# Nanobody side chains at a STAS domain interface

Target, a STAS domain-containing protein from the Patescibacteria group: MKIYKDQDSTIINAAELLATIISSRDVADVLETEIKKADSKSVVLDFDNVKFISRSAAHALLLLKDKLKNKFWHKTDMSFINANKDVLEMLRIVAANRAYPKNEKPDFNPEKIDINSLLEETPV

Starting nanobody, numbered sequentially along the chain: EVQLVESGGGLVQPGRSLTLSCAASGFTVSLALMTWYRQAPGKQRELVAFIINGNPNYADSVKGRFTISRDNAKNSIYLQMNSLRPEDTALYYCAAVTPAELRGGIAQSYWGQGTQVTVSS

The two are predicted to dock like this:
């Protein structure tokens, strides 16, 4: 069983829905389809059993997270839980690189950064 | 310090019932994501049930047989397991994500040590 749902919240097991090694940016399309079916206010993506995520897949997931929060209709908050150290570091690094213009990289510690705060500062 | 202590596991015959308990300290269960997971020998860990904001949810394999509940006064959650089957044999874990970490968009679960449930004739 990969998706656990009620009307307000959904948990998705990333390893079962996607893979234990997440290397393709098209995983975000698979995930978005299932999130739209669930139509929950909150989605928790559970990375238990996920061993690795590529930079491109992490970027695609963070874009999806931002897209879902900023929808006009049916807004969804997505949170990530249980990522191992390597997956967590990739998510935080990719989030940090999205938040800052190329010419302005402050002194930065990815291990202590809240991903939601970084996404709020994404240039457009 | 966050701690989760499971209890209530044991050996039971098929068709019988058990109630698992998970006592939490270091945070308040009432707004946390509280989850029961289980792991059978040779299998990956799987979600059994969760409760967030008072709304219980279940894996399909246990719907109608298992009930998750919360007692805020004891800062504890429970898993009532009815109509137990041999395939329910597993190490059952309580897990928690605190409300503050969940709102931050990335979090790790705190895990108990697990309690063994064995369903056998």
């Amino acid at each position: 069983m990969k998706i656990y749902k009620d009307q307000d919240s959904t948990i998705i097991n990333a390893a079962e829905l996607l893979a234990t090694i997440i290397s393709s940016r098209d995983v975000a399309d698979v995930l978005e389809t299932e999130i739209k079916k669930a139509d929950s206010k909150s989605v928790v993506l559970d990375f238990d059993n996920v061993k690795f995520i590529s930079r491109s897949a992490a970027h695609a997931l963070l874009l999806l997270k931002d897209k879902l929060k900023n929808k006009f209709w049916h807004k969804t908050d997505m949170s990530f839980i249980n990522a191992n150290k390597d997956v967590l570091e990739m998510l935080r690094i990719v989030a940090a690189n999205r938040a800052y213009p190329k010419n302005e990289k402050p002194d930065f510690n990815p291990e202590k950064i809240d991903i939601n705060s970084l996404l709020e500062e994404t240039p457009v | 310090e966050v701690q989760l202590v499971e209890s209530g596991g044991g050996l039971v015959q098929p068709g019988r019932s058990l109630t698992l308990s998970c006592a939490a300290s270091g945070f308040t269960v009432s707004l946390a994501l509280m989850t029961w997971y289980r792991q059978a020998p040779g299998k990956q860990r799987e979600l059994v049930a969760f409760i967030i904001n008072g709304n219980p949810n279940y894996a399909d394999s246990v719907k109608g047989r298992f009930t998750i509940s919360r007692d805020n006064a004891k800062n504890s959650i429970y898993l009532q397991m009815n109509s137990l089957r041999p395939e329910d044999t597993a190490l059952y874990y309580c897990a928690a994500v605190t409300p503050a970490e969940l709102r931050g968009g990335i979090a790790q679960s705190y895990w108990g040590q697990g309690t063994q449930v064995t369903v056998s004739s």

All structures and binding effects here are computed estimates that only experiments could confirm.

## CDR3 and CDR2 contacts

The first design combined p.Arg103Asn and p.Ala107Glu in CDR3. The backbone of Arg103 had hydrogen-bonded to target Asn116, and that of Ala107 to the backbones of target Phe80 and Asn82. The variant was predicted to bind far worse, so the start remained the baseline. No reliable pose emerged. Glutamate may fit poorly where two backbones run so close, but neither swap was tested alone.

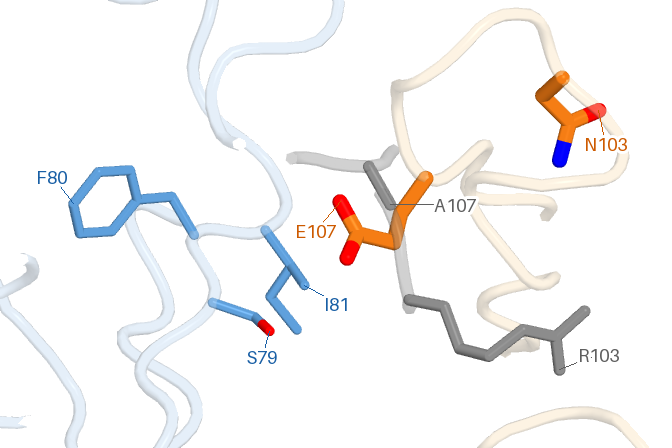
The swaps p.Arg103Asn and p.Ala107Glu overlaid on the baseline pose, with old side chains gray, new ones orange and target Ser79, Phe80 and Ile81 blue. Each close-up shows one of several predicted models, with close polar atoms joined by dashes; the text follows the consensus of the predictions, so the two can differ.

Next came p.Ile52His, at a CDR2 residue that grazed target Ser9, and p.Gly104Leu, at one whose backbone bonded to target Asn116. This design ranked about level and was not kept. Neither new residue made a steady contact, suggesting that the Gly104 bond was dispensable. Elsewhere, binder Ile106 gained packing against target Leu91, while binder Gln108 lost its packing against target Asn82.

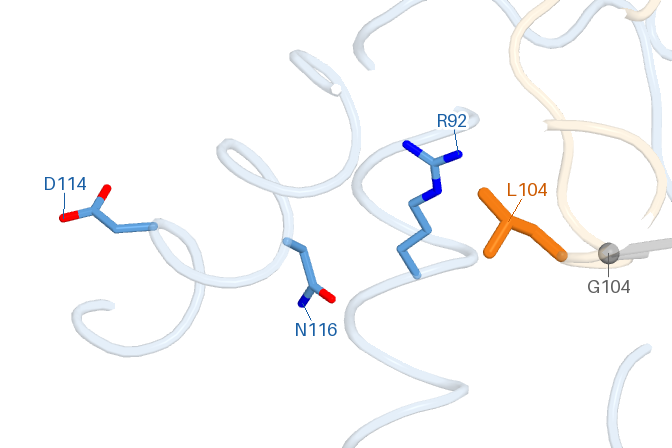
The p.Gly104Leu swap with target Arg92, Asp114 and Asn116.

The swaps p.Asn55Tyr and p.Gly105Ile replaced an asparagine resting on target Asp6 and a glycine paired, backbone to backbone, with target Phe80. The modelled interaction got far weaker, and the binder could not be placed with confidence. A branched side chain might have disturbed the backbone pairing, though the tyrosine could also have contributed.

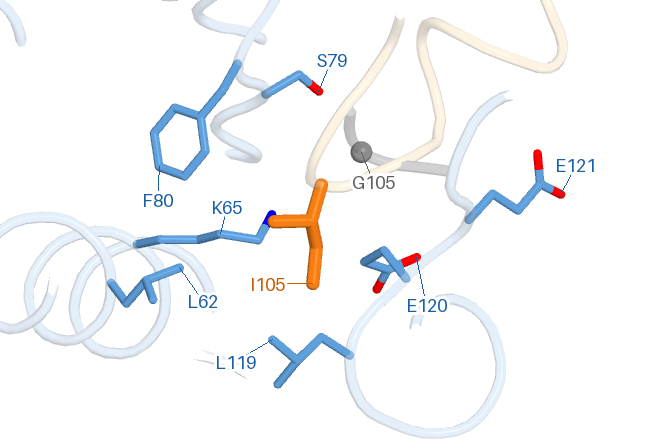
The p.Gly105Ile swap with target Leu62, Lys65, Ser79 and Phe80.

Another design paired p.Asn57Phe with p.Ser109Asn. Asn57 had only brushed target Lys5 and Asp6, whereas Ser109 bonded to target Asn82 through both backbone and side chain. It was a far poorer predicted binder, with no dependable pose. Either enlargement could have crowded its site.

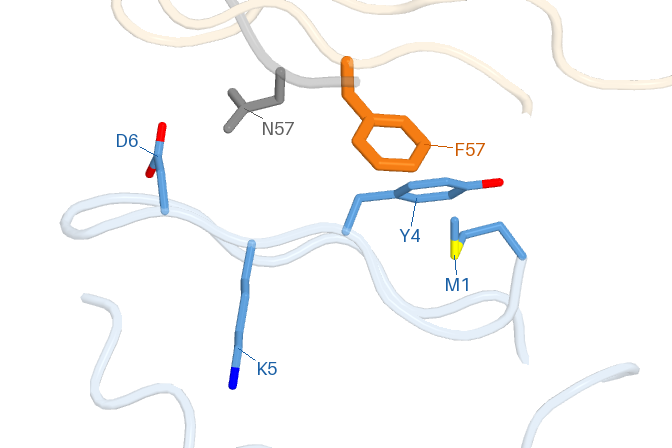
The p.Asn57Phe swap beside target Met1, Tyr4, Lys5 and Asp6.

With p.Phe50Trp and p.Gly105Arg, the changes fell on a ring lying against target Tyr4 and Ile11 and on the glycine bonded to target Phe80. The result ranked far lower, and its geometry was uncertain. Both replacements of Gly105 thus accompanied large losses, consistent with a need for glycine, although neither was isolated.

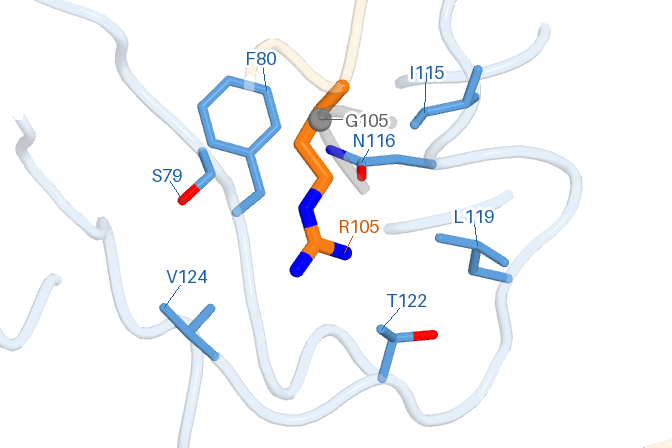
The p.Gly105Arg swap with target Ser79, Phe80, Ile115 and Asn116.

The pair p.Asn55Arg and p.Ser109Ala altered the residues contacting target Asp6 and Asn82, respectively. By the score, this design was far inferior. It gave no trustworthy contacts to inspect, but alanine lacks serine's hydroxyl, so a lost hydrogen bond to target Asn82 was a plausible cause.

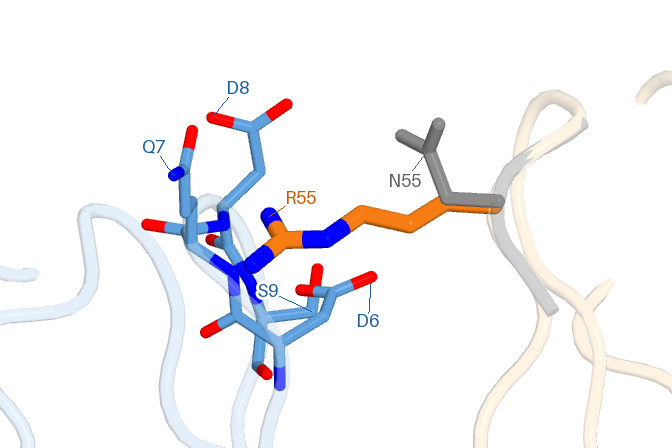
The p.Asn55Arg swap overlaid on the baseline pose near target Asp6, Gln7, Asp8 and Ser9.

## Around target Tyr4, Asp6 and Ile11

In CDR1, p.Leu33Glu replaced a leucine packed against target Ile11, while in CDR2, p.Asn57Asp changed a light contact with target Lys5 and Asp6. Predicted binding was far worse, with no settled pose. Burying a charge against isoleucine is costly, and an aspartate could repel target Asp6, so either swap might have been responsible.

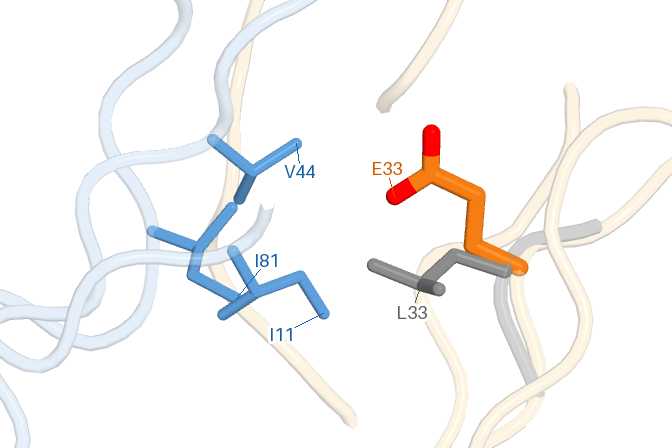
The p.Leu33Glu swap overlaid on the baseline pose with target Ile11, Val44 and Ile81.

The swaps p.Ile52Phe and p.Asn57Ser both involved glancing contacts, the first with target Ser9 and the second with target Lys5 and Asp6. This design ranked higher and became the baseline. Phe52 lightly touched target Asp6, Ser9 and Ser42, and Ser57 skimmed target Tyr4, Lys5 and Asp6. The loop may have fitted this polar surface more closely, but the credit could not be divided.

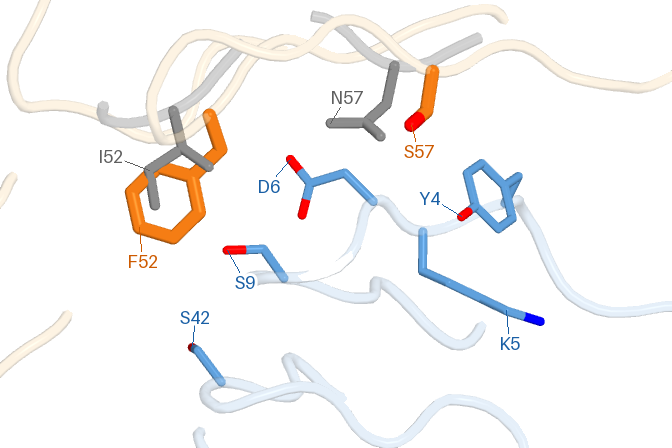
The swaps p.Ile52Phe and p.Asn57Ser with target Tyr4, Lys5, Asp6, Ser9 and Ser42.

## The CDR3 periphery

The next design carried p.Pro99Asn and p.Gly104Gln, at positions with no persistent target contact in the new baseline. The modelled interaction got stronger, and both swaps were carried forward. Neither new residue held a steady contact either, so the contacts did not explain the gain.

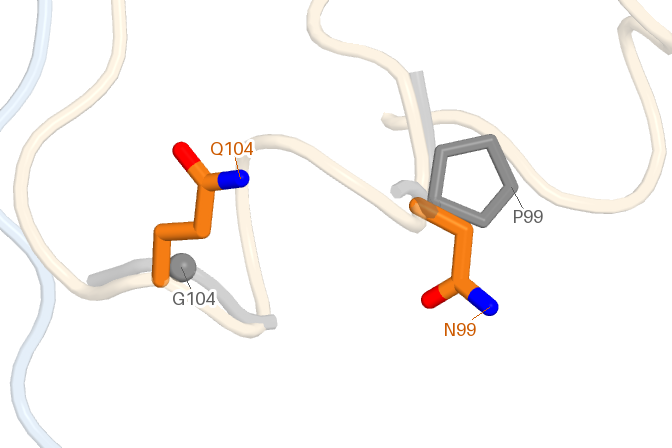
The swaps p.Pro99Asn and p.Gly104Gln, with no target residue near enough to draw.

## CDR2 beside target Asp6 and Asp8

The combination p.Phe52Ile and p.Ser57Asp removed the ring grazing target Asp6, Ser9 and Ser42, plus a serine that by now bonded to the backbone of target Lys5 and leaned on target Asp6. It ranked far lower and lacked a credible pose. Since the start had accommodated Ile52, repulsion between the new aspartate and target Asp6 seemed the likelier cause.

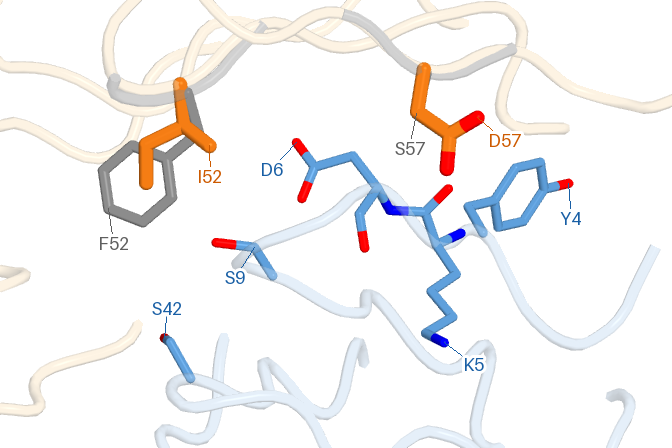
The swaps p.Phe52Ile and p.Ser57Asp overlaid on the baseline pose near target Lys5, Asp6, Ser9 and Ser42.

The same contacts were at stake in p.Phe52Tyr with p.Ser57Glu. This variant was predicted to bind far worse, and its placement was unresolved. Every design with an acid at binder position 57 had lost heavily, whatever the accompanying swap, which supported the idea of charge repulsion.

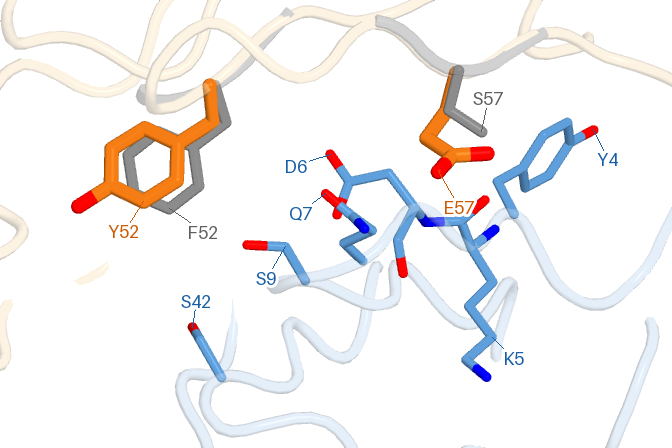
The swaps p.Phe52Tyr and p.Ser57Glu overlaid on the baseline pose near target Lys5, Asp6, Gln7 and Ser9.

Then p.Phe52Glu and p.Asn55Arg changed two neighbours of target Asp6, the ring that brushed it and the asparagine that lay against it. The outcome was a far poorer predicted binder with no reliable pose. Glutamate may have been unwelcome so near target Asp6 and Asp8.

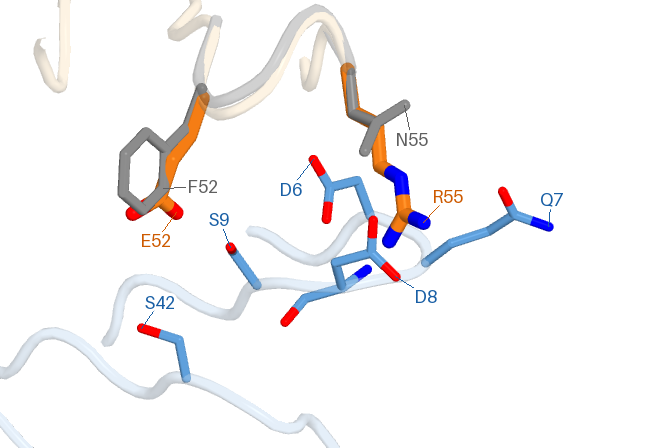
The swaps p.Phe52Glu and p.Asn55Arg overlaid on the baseline pose near target Asp6, Asp8, Ser9 and Ser42.

## The target's Phe80 and Asp6 regions

In CDR3, p.Leu102Tyr was paired with p.Ile106Asn. The Leu102 backbone had bonded to target Ser79, and Ile106 had nestled against target Phe80 and Leu91. The modelled interaction became far weaker, leaving the new contacts unknown. Polar asparagine probably suited that hydrophobic patch badly, though the tyrosine's bulk could also have mattered.

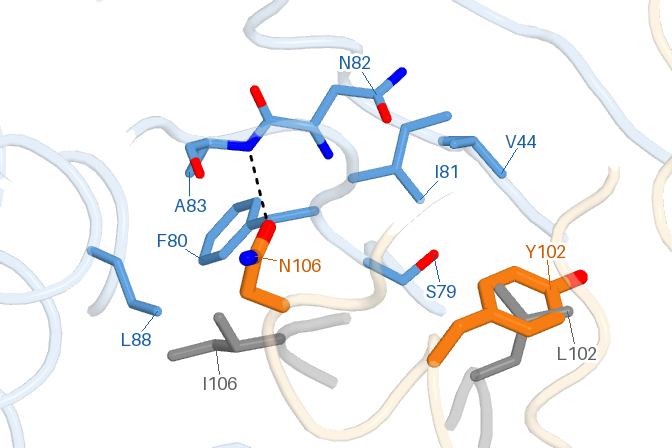
The swaps p.Leu102Tyr and p.Ile106Asn with target Val44, Ser79, Phe80 and Leu88.

In CDR2, p.Phe52Lys and p.Asn55Arg again replaced the ring and amide beside target Asp6. Predicted binding was essentially unchanged, and the baseline stayed. Lys52 grazed target Asp6 and Ser9, while Arg55 rested on target Asp6 and formed a salt bridge with target Asp8. Binder Gln108 gained a bond to the backbone of target Asn82, but binder Phe50 and Ile106 lost packing against target Asp6 and Leu91, respectively, perhaps cancelling the gains. Only position 52 separated this design from the Glu52 one, so lysine was much preferred there, probably because the nearby target loop is acidic.

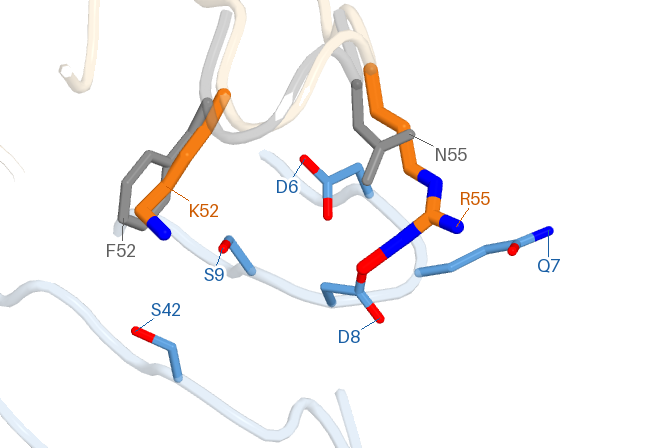
The swaps p.Phe52Lys and p.Asn55Arg with target Asp6, Asp8, Ser9 and Ser42.

The swaps p.Ala59Phe and p.Ile106Tyr enlarged an alanine touching target Tyr4 and the isoleucine on target Phe80 and Leu91. The design was inferior by the score. Both rings kept those partners, with Phe59 adding target Met1 and Tyr106 adding target Leu88, but binder Glu46 came close to target Glu16. That repulsion, or strain from the bulkier rings, may have outweighed the extra packing.

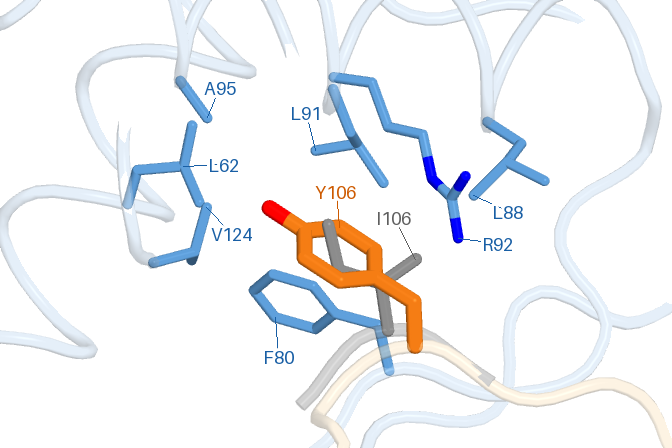
The p.Ile106Tyr swap with target Phe80, Leu88, Leu91 and Arg92.

The pair p.Phe52Lys and p.Pro56Arg replaced the ring skimming target Asp6, Ser9 and Ser42 and a proline just reaching target Asp6. This design was predicted to bind better, and both swaps were kept. Lys52 had no steady contact, and Arg56 only brushed target Asp6. Binder Ile106 gained packing against target Arg92, while binder Gln108 lost its packing against target Asn82. Longer-range attraction to the acidic loop may have helped, though neither new residue formed a salt bridge.

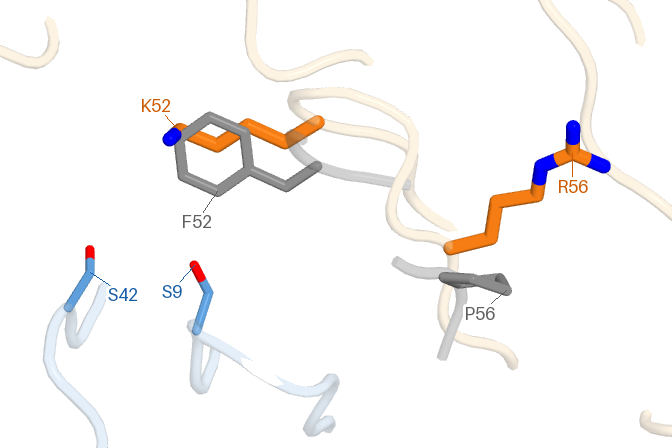
The swaps p.Phe52Lys and p.Pro56Arg with target Ser9 and Ser42.

## The whole interface

That last design was the best overall and ranked far higher than the start, with a confidently predicted interface. Its net changes were p.Ile52Lys, p.Pro56Arg, p.Asn57Ser, p.Pro99Asn and p.Gly104Gln.

Final sequence: EVQLVESGGGLVQPGRSLTLSCAASGFTVSLALMTWYRQAPGKQRELVAFIKNGNRSYADSVKGRFTISRDNAKNSIYLQMNSLRPEDTALYYCAAVTNAELRQGIAQSYWGQGTQVTVSS

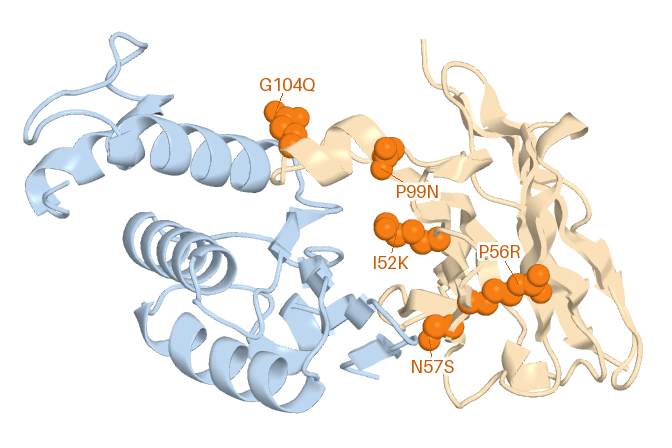
The final complex, with the target pale blue, the binder pale orange and side chains that differ from the start as orange spheres.

The predictions favored a CDR3 whose backbone, at Leu102, Gly105 and Ala107, bonded along target Ser79 and Phe80. This went with small residues at binder positions 105 and 107, an aliphatic Ile106 against target Phe80, Leu91 and Arg92, and a Ser109 hydroxyl for target Asn82.

Hydrophobic binder residues Leu33, Leu47 and Phe50 covered the patch around target Tyr4 and Ile11. In the framework, Tyr37 bonded to target Asp46 and Asn82, and Arg45 paired with target Asp48, though neither was varied. In CDR2, the predictions favored a small, polar Ser57 bonding to the backbone of target Lys5, together with basic residues at positions 52 and 56.

The predictions argued against acids at binder positions 33, 52 and 57, bulk at 105 or 107, asparagine or tyrosine at 106, and replacing Ser109. Because the swaps came in pairs, most of these single-position preferences remained inferences.